The starting design is a nanobody modelled against a DUF4348 domain-containing protein from Flavobacterium.

Target: MKKYFLMFFVLIASLSSASYAQNTKTTVEDFNIFFDKFNSDSKFQVSRVIFPLKYQVNNEDFELTDYTMSKDKYKVLTLNRKSDEKYLKRTLSIKKHKATLQQRGLDNGIYVDYIFELKDNKWFLKTWIDQST

Starting nanobody: QVQLQESGGGLVQAGGSLRLSCTTSGLDFSRAILSWFRQAPGEEREFVGAILRGGGGTDYADSVKGRFTISRDNAKNTFYLQMNSLKTEDTAVYYCAAGRLPYFRRVSDLDYWGQGTQVTVSS

Structure prediction before any mutation:
Amino acid sequence: MKKYFLMFFVLIASLSSASYAQNTKTTVEDFNIFFDKFNSDSKFQVSRVIFPLKYQVNNEDFELTDYTMSKDKYKVLTLNRKSDEKYLKRTLSIKKHKATLQQRGLDNGIYVDYIFELKDNKWFLKTWIDQST
Amino acid sequence: QVQLQESGGGLVQAGGSLRLSCTTSGLDFSRAILSWFRQAPGEEREFVGAILRGGGGTDYADSVKGRFTISRDNAKNTFYLQMNSLKTEDTAVYYCAAGRLPYFRRVSDLDYWGQGTQVTVSS
């Protein structure tokens, strides 16, 4: 009786541990669910930016110049506002480890790529490249 | 210390023209995105138009397209709002604003603001 009871208890504990570990380690975050939360929750957004944030912007000679931004200087973004579609078009490309949101002006010079990276099954804003004129 | 100062507001008859200026200091002017907003009494501040880096790209609210033109003078660190064919509905306090991100249509998109200048269009 004690031998079978101990074997049964160990089996239950092992299954519970395996199930917990599998749920926490194998779940890849869905980009669309991430992106919705990223744009609606400012604390969540800041937790998903790689700091110091490295980004590029055109100078007056149309050469890309490198910049960095510390966490305390970061301005929260909203990259899914419907009202912005009056003046820009968005194109989202989702790949296994990288997602790119392209923003292109309709009647203006907006030209920006926002680049997201999958790290440890979670999405992060890695950089953006602003070639707007 | 970034500063923006509007000038050129005043009283004008409907159908008339007015040019507003926004003089800036402490700003990397060539890299700024520059916007005009306006606020009528009892209304929220609304977007009028913007000029992007390099001075080639502009964007306007539908209510002012074809009547208003934004330009910039990098040598003077100044940008302008030329308002033509003015209507009584254009009566408002006009604000200039500046930001570095390519978002410019909402108040929250801009980092720096002027004090405003009154434009009154009489019938």
């Amino acid at each position: 009786m004690k031998k079978y009871f101990l074997m049964f208890f160990v089996l239950i504990a092992s299954l519970s541990s395996a199930s917990y570990a599998q749920n926490t380690k194998t779940t890849v975050e869905d980009f669309n669910i991430f992106f919705d939360k990223f744009n609606s929750d400012s604390k969540f957004q800041v937790s998903r930016v790689i700091f110091p944030l490295k980004y590029q912007v055109n100078n007056e000679d149309f050469e890309l110049t490198d910049y960095t931004m510390s966490k305390d200087k970061y301005k929260v973004l909203t990259l899914n506002r419907k009202s912005d579609e009056k003046y820009l078009k968005r194109t989202l490309s989702i790949k296994k480890h990288k997602a790119t949101l392209q923003q292109r002006g309709l009647d203006n010079g907006i030209y920006v790529d926002y680049i997201f990276e999958l790290k440890d099954n979670k999405w992060f804003l890695k950089t953006w490249i602003d070639q707007s004129t | 210390q970034v500063q923006l100062q509007e000038s050129g507001g005043g009283l004008v008859q409907a159908g008339g023209s007015l040019r507003l200026s926004c003089t800036t200091s402490g700003l990397d002017f060539s890299r700024a995105i520059l916007s005009w907003f306006r606020q009528a009494p009892g209304e929220e501040r609304e977007f009028v138009g913007a000029i992007l880096r390099g001075g080639g790209g502009t964007d306007y609210a539908d209510s002012v397209k074809g009547r208003f033109t934004i330009s910039r003078d990098n040598a003077k660190n100044t940008f302008y709002l030329q308002m033509n064919s003015l209507k009584t509905e254009d009566t408002a306090v006009y604000y200039c604003a500046a930001g570095r991100l390519p978002y410019f249509r909402r108040v929250s998109d801009l980092d720096y603001w002027g004090q405003g200048t009154q434009v009154t269009v009489s019938s």

Numbering runs sequentially along each chain, not by an antibody scheme. The binder's CDR1 and CDR2 rest on target strands and loops around V57, Y67 and I110, while CDR3 reaches across target K75, R81 and Y87. Every structure and binding effect here is computed, not measured. Each round makes substitutions in the working design, the best binder so far.

## Round 1

In CDR1, R31 packs against target V57 and Y67 and hydrogen-bonds to the latter. In CDR3, P102 touches target V112. What do R31→S and P102→R do?

Prediction: Binding is weaker, and no reliable pose emerges. Serine may be too short to replace arginine's contacts, or arginine too bulky for proline's place. The starting design stays.

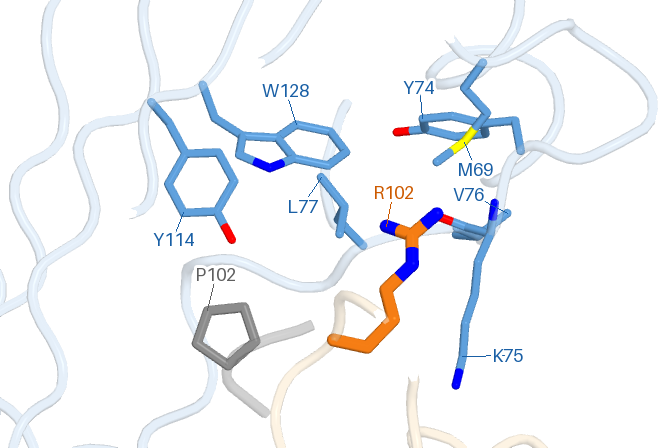
P102→R overlaid on the earlier pose, with the old side chain gray, the new one orange and target residues, including K75, L77 and W128, blue. Throughout, dashed lines are the polar contacts of just the one model drawn; the text follows the consensus of the predictions, so the two can differ.

## Round 2

I33 in CDR1 has no steady target contact. Y103 in CDR3 packs against target L79 and Q103, hydrogen-bonding to the glutamine. How do I33→V and Y103→S fare?

Prediction: The variant underperforms in silico, cannot be placed with confidence, and is dropped. Lost ring packing or altered support beneath CDR1 could be responsible.

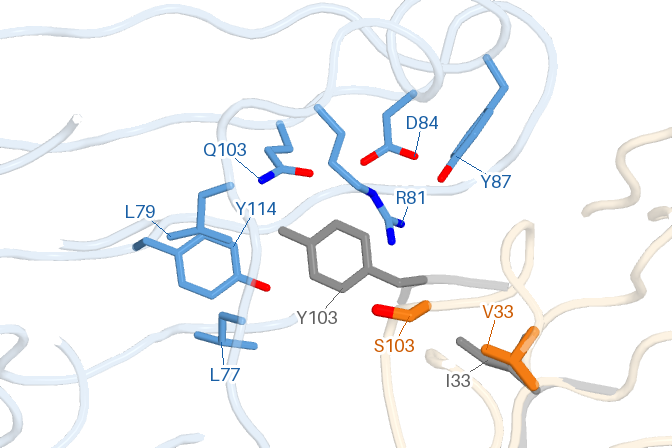
Y103→S and I33→V on the earlier pose, with target L79, R81 and Q103.

## Round 3

CDR3's L101 lies against target W128, and R105 against target Y87. What follows from L101→I and R105→S?

Prediction: This pair is predicted to bind worse, with an uncertain pose, and is not kept. Serine probably cannot cover a tyrosine ring as arginine does, though isoleucine's branching may also matter.

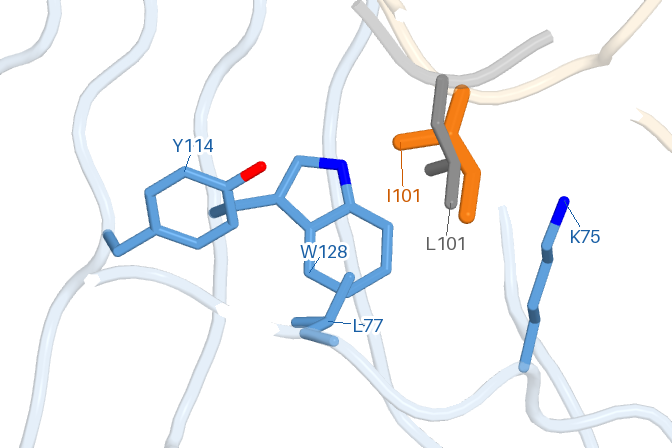
L101→I on the earlier pose, with target L77 and W128.

## Round 4

D59 in CDR2 and F104 in CDR3 both touch target Y87, and F104 also meets target I110. What happens with D59→E and F104→V?

Prediction: Computed binding is weaker and the placement doubtful, so the starting design remains. Valine may leave a gap where the ring sat, but glutamate's effect cannot be separated out.

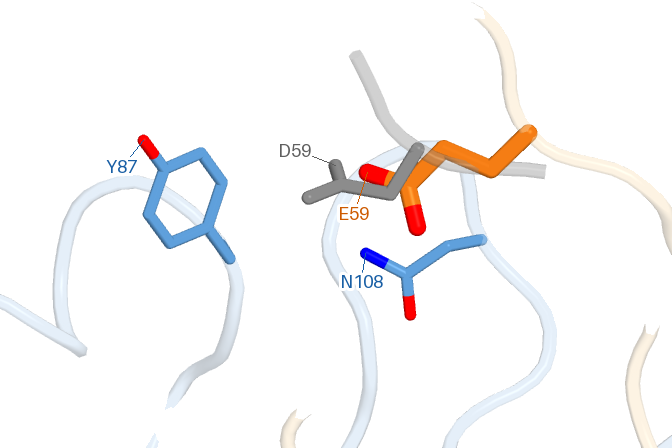
D59→E with target Y87 and N108.

## Round 5

In CDR2, G54 has no steady contact and G57 grazes target G109 and T133. CDR3's R106 presses against target R81, a like charge. What comes of G54→N, G57→S and R106→Y?

Prediction: The variant is predicted to bind more tightly and becomes the working design. N54 hydrogen-bonds to target N58, and S57 to the backbone of target G109 and T133. Y106 packs against target R81 and S83, bonding to the serine's backbone. New hydrogen bonds and relief of charge repulsion plausibly outweigh lost packing against target E60 and Y87, though no substitution earns the credit alone.

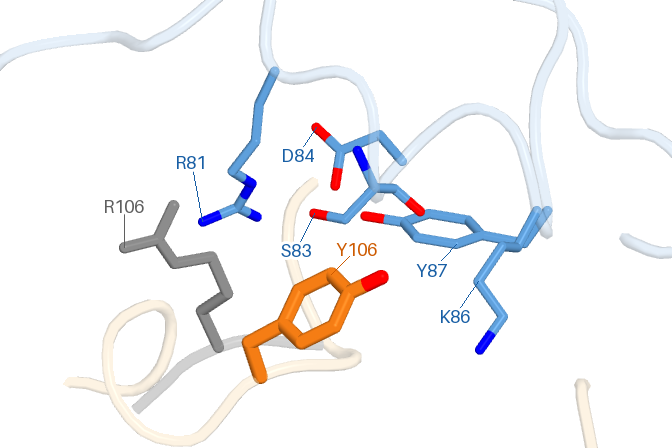
R106→Y with target R81, S83 and D84.

## Round 6

N54 in CDR2 now bonds to target N58, while L101 in CDR3 touches target K75 and W128. Do N54→R and L101→F change anything?

Prediction: Binding is about the same, so the working design stands. R54 trades the hydrogen bond for packing against target N59 and E60, and F101 moves to target I110, V112 and D130. Gains and losses seem to cancel.

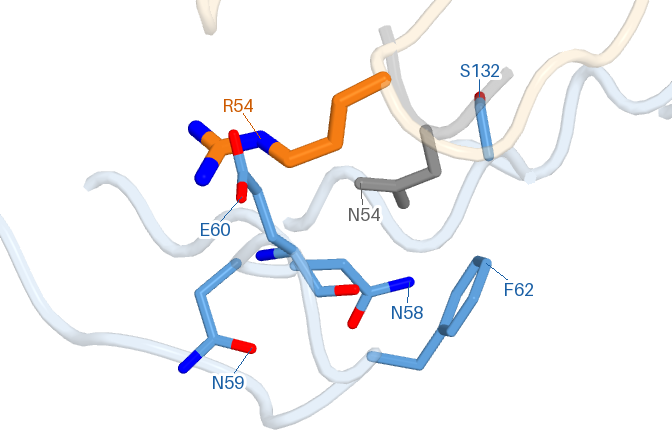
N54→R with target N58, N59 and E60.

## Round 7

A32 in CDR1 makes no steady contact, and P102 in CDR3 packs against target V112. What is the effect of A32→V and P102→A?

Prediction: The pair outperforms the working design in silico and is carried forward. V32 still has no steady contact, and A102 only brushes target I110, V112, D130 and S132. Binder N54 gains a bond to target N59's backbone, while Y103 loses one to target T78's. These contacts hardly explain the gain; the loops may simply settle better.

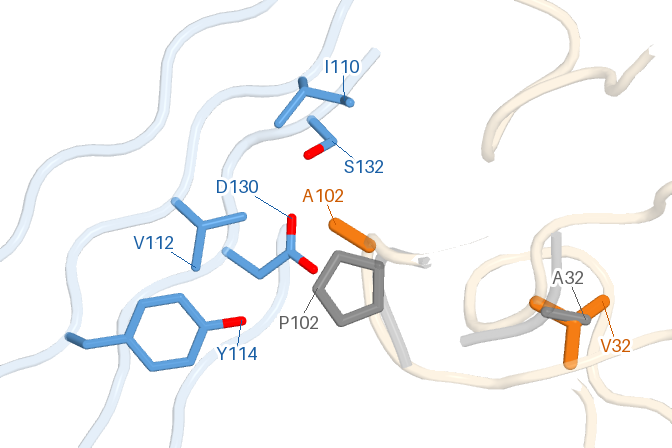
P102→A and A32→V with target I110, V112 and D130.

## Round 8

CDR2's D59 now skims target Y87 and N108, and CDR3's L101 rests on target K75 and W128. How do D59→V and L101→W compare?

Prediction: Binding is much weaker, and both are discarded. V59 packs against target Y87 and N108, and W101 adds target M69, Y74 and L77. However, binder G56 loses its backbone bond to target T133, and F104 leaves target Y87. The added bulk may unseat other parts of the interface.

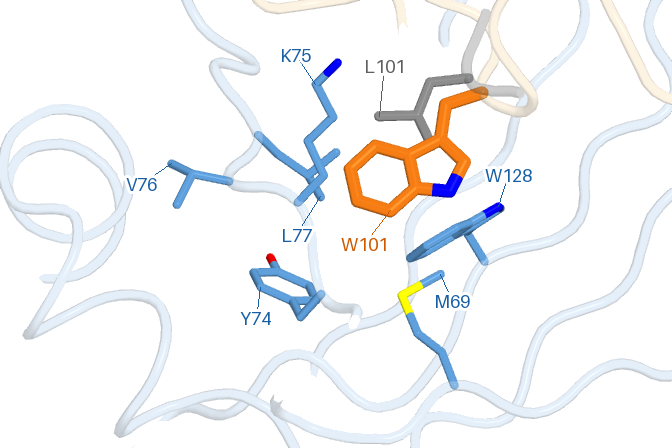
L101→W with target M69, Y74, K75 and W128.

## Round 9

R53 in CDR2 packs against target V57 and forms a salt bridge with target D130. In CDR3, F104 touches target Y87 and I110, and S108 makes a backbone hydrogen bond to target K75. What do R53→F, F104→Y and S108→T do?

Prediction: The trio is predicted to bind far worse and is set aside. F53 packs against target V57 and S132 but cannot pair with the aspartate. Y104 keeps only target I110, and T108 has no steady contact. The lost salt bridge and backbone bond are likely costs.

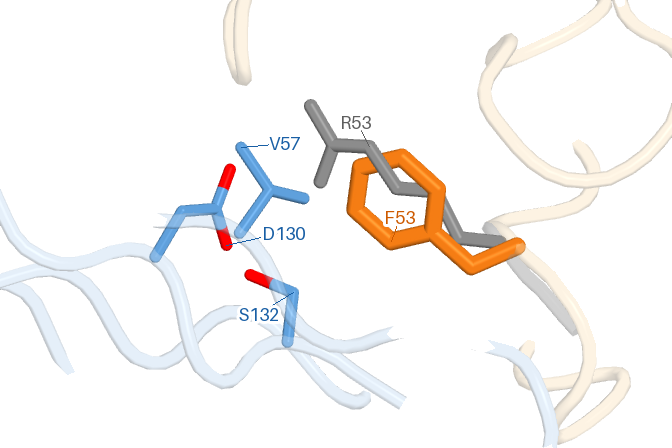
R53→F with target V57, D130 and S132.

## Round 10

R31 in CDR1 hydrogen-bonds to target Y55 and lies against target Y67. D111 in CDR3 forms a salt bridge with target K75. What about R31→K and D111→G?

Prediction: The variant underperforms badly in silico, with no dependable pose, and is dropped. Glycine cannot make the salt bridge, and lysine lacks arginine's flat hydrogen-bonding tip; either could matter.

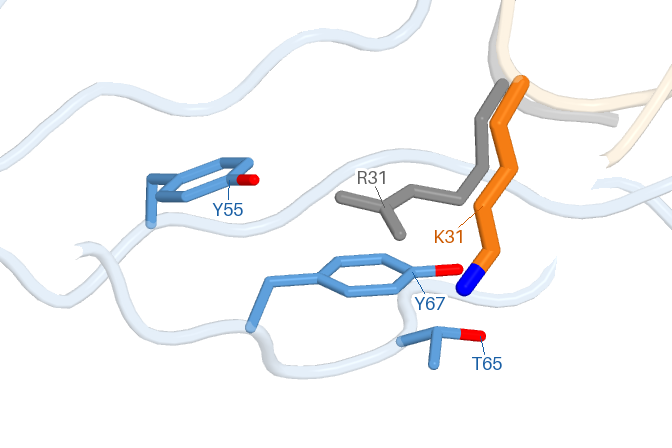
R31→K on the earlier pose, with target Y55 and Y67.

## Round 11

In CDR3, D109 forms a salt bridge with target R81, and L110 lightly touches target K75. Where do D109→Q and L110→R lead?

Prediction: Modelled binding is far weaker and the pose unresolved, so neither is kept. Removing an acid and adding a base probably suits this positively charged patch poorly.

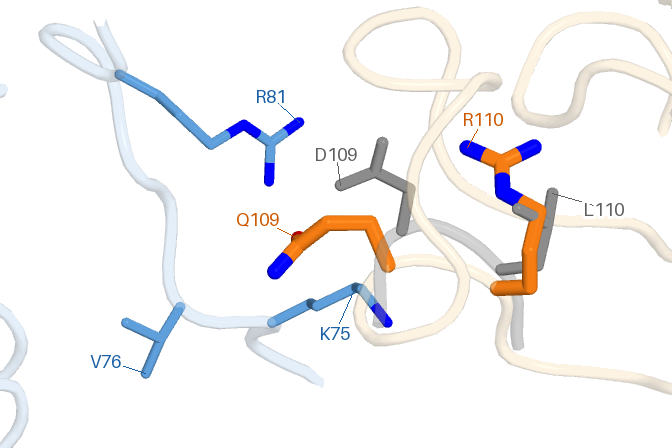
D109→Q and L110→R on the earlier pose, with target K75 and R81.

## Round 12

CDR3's Y103 packs against target L79, D84 and Q103, bonding to the last, and F104 touches target Y87 and I110. What happens when Y103→S and F104→Y come together?

Prediction: Binding is stronger, giving a new working design. S103 hydrogen-bonds to target R81, Y104 packs against target I110, and binder L110 gains a backbone bond to target K75. The smaller residue may let CDR3 settle against the basic patch. Both substitutions appeared in losing variants earlier, so their partners or the surrounding sequence evidently matter.

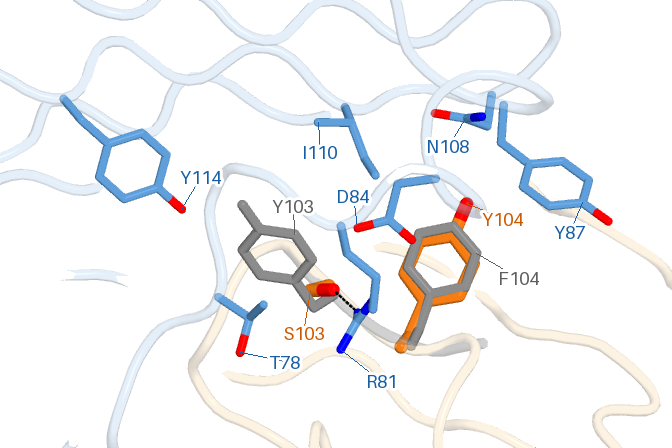
Y103→S and F104→Y with target R81, Y87 and I110.

## Round 13

In CDR3, Y104 sits against target I110 and R105 against target Y87. How do Y104→F and R105→F fare?

Prediction: This variant is predicted to bind more weakly and is not adopted. F104 keeps target I110, and F105 touches both target Y87 and I110. Yet binder S103 loses its bond to target R81 and L101 leaves target L77, suggesting that the new packing pulls CDR3 out of position.

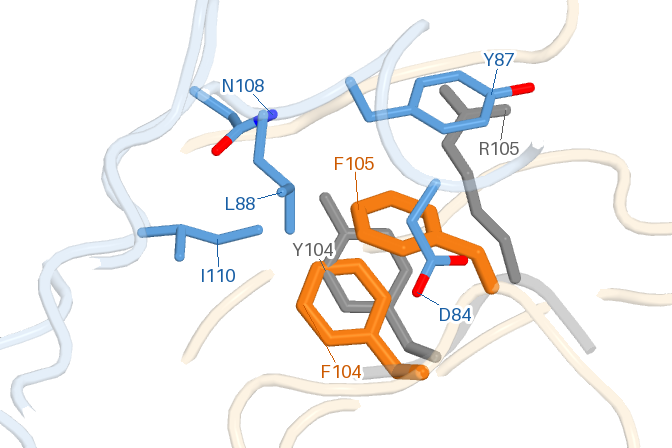
R105→F and Y104→F with target Y87 and I110.

## Round 14

In CDR2, L52 packs against target G109, I110 and T133, and G56 grazes that threonine. CDR3's Y104 touches target I110. What follows from L52→Y, G56→R and Y104→F?

Prediction: Binding is much weaker, so the working design holds. Y52 shifts to target N108 and I110, R56 finds no steady partner, and F104 makes only faint contact. Binder R31 and N54 lose hydrogen bonds to target Y55 and N58, perhaps because the larger side chains displace CDR2.

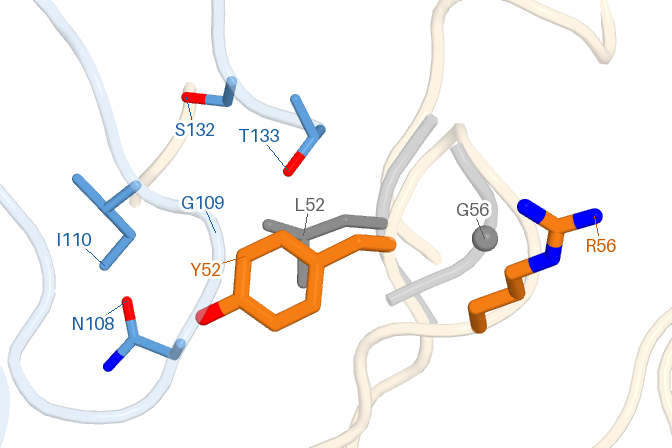
L52→Y and G56→R with target N108, I110 and T133.

## Round 15

Along CDR3, R100 bonds to target K73's backbone, Y104 packs against target I110, and S108's backbone bonds to target K75. What do R100→I, Y104→R and S108→G bring?

Prediction: The set is predicted to bind far worse and is discarded. R104 and G108 preserve the old contacts, but I100 merely brushes target Y55, M69 and D130, and binder N54 loses a bond to target N58. The missing hydrogen bonds probably contribute.

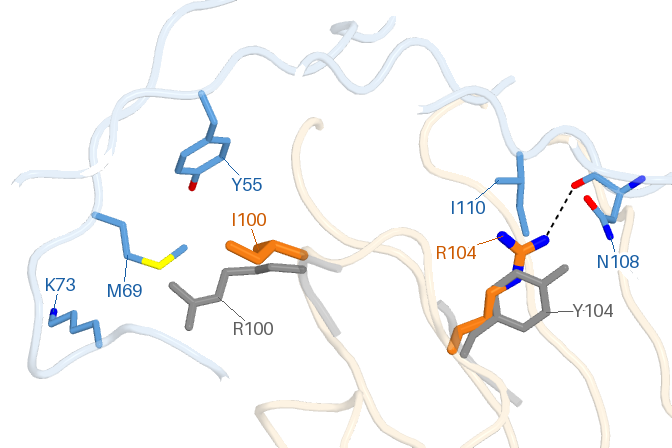
Y104→R and R100→I with target K73 and I110.

## Round 16

CDR2's D59 touches target N108. In CDR3, L110's backbone and D111's acid both engage target K75. What is the result of D59→I, L110→K and D111→G?

Prediction: The variant falls far behind in silico, has no trustworthy pose, and is dropped. As in round 11, making this stretch more positive likely works against the target's basic patch, though I59 may contribute.

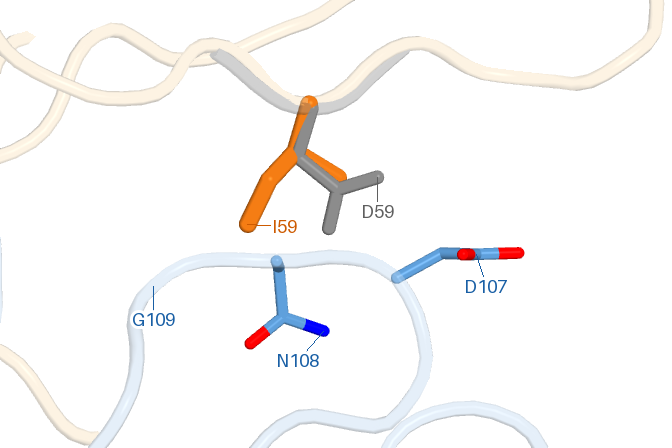
D59→I on the earlier pose, with target D107, N108 and G109.

## Round 17

In CDR3, L101 packs against target K75 and L77, S103 bonds to target R81, and Y104 touches target I110. How do L101→R, S103→D and Y104→E perform?

Prediction: Binding is far weaker, and none is kept. The pose shifts: R101 and D103 hydrogen-bond to target Y114, D103 also to target Q103, and E104 has no steady contact. Binder N54 loses its bonds to target N58. Charged side chains seem ill suited to this partly hydrophobic surface.

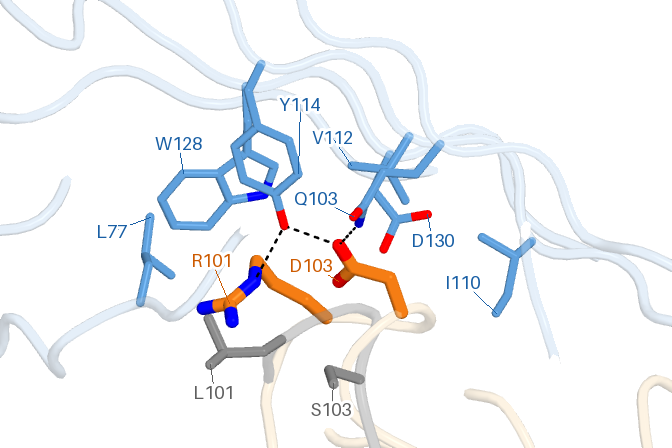
L101→R and S103→D with target L77, Q103, Y114 and W128.

## What the predictions favor

The best design is that of round 12, carrying A32→V, G54→N, G57→S, P102→A, Y103→S, F104→Y and R106→Y. It is predicted to bind far better than the start, with a confidently modelled interface.

Final nanobody: QVQLQESGGGLVQAGGSLRLSCTTSGLDFSRVILSWFRQAPGEEREFVGAILRNGGSTDYADSVKGRFTISRDNAKNTFYLQMNSLKTEDTAVYYCAAGRLASYRYVSDLDYWGQGTQVTVSS

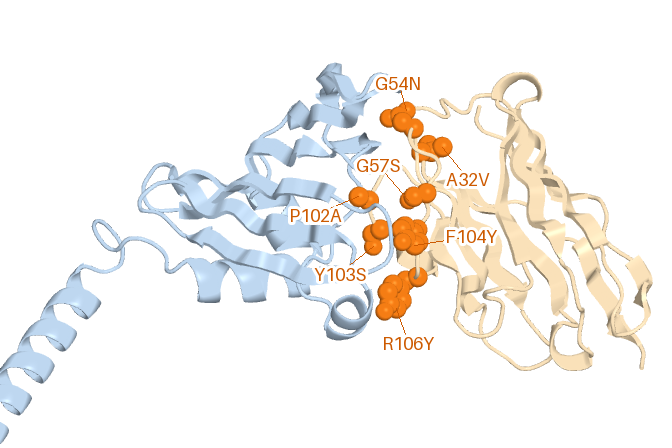
The final complex, with the target pale blue, the binder pale orange and side chains that differ from the start as orange spheres.

Because substitutions came in groups, preferences at single positions are inferences. At target K75 and R81, the predictions favor acids at binder 109 and 111, a small hydrogen-bonding residue at 103 and tyrosine at 106, supported by backbone bonds from 108 and 110.

In CDR2, they favor compact polar side chains: asparagine at 54 for target N58 to E60, and serine at 57 for target G109 and T133. Binder arginines remain at 31 for target Y55 and Y67, 53 for D130, 100 for K73 and 105 for Y87. Leucine at 52 and tyrosine at 104 cover target I110, and leucine at 101 meets target L77, beside a small residue at 102.

The predictions argue against adding positive charge near target K75 and R81, removing salt bridges, replacing the ring at 104 with a small or charged side chain, and adding bulk that gains packing at the expense of existing hydrogen bonds.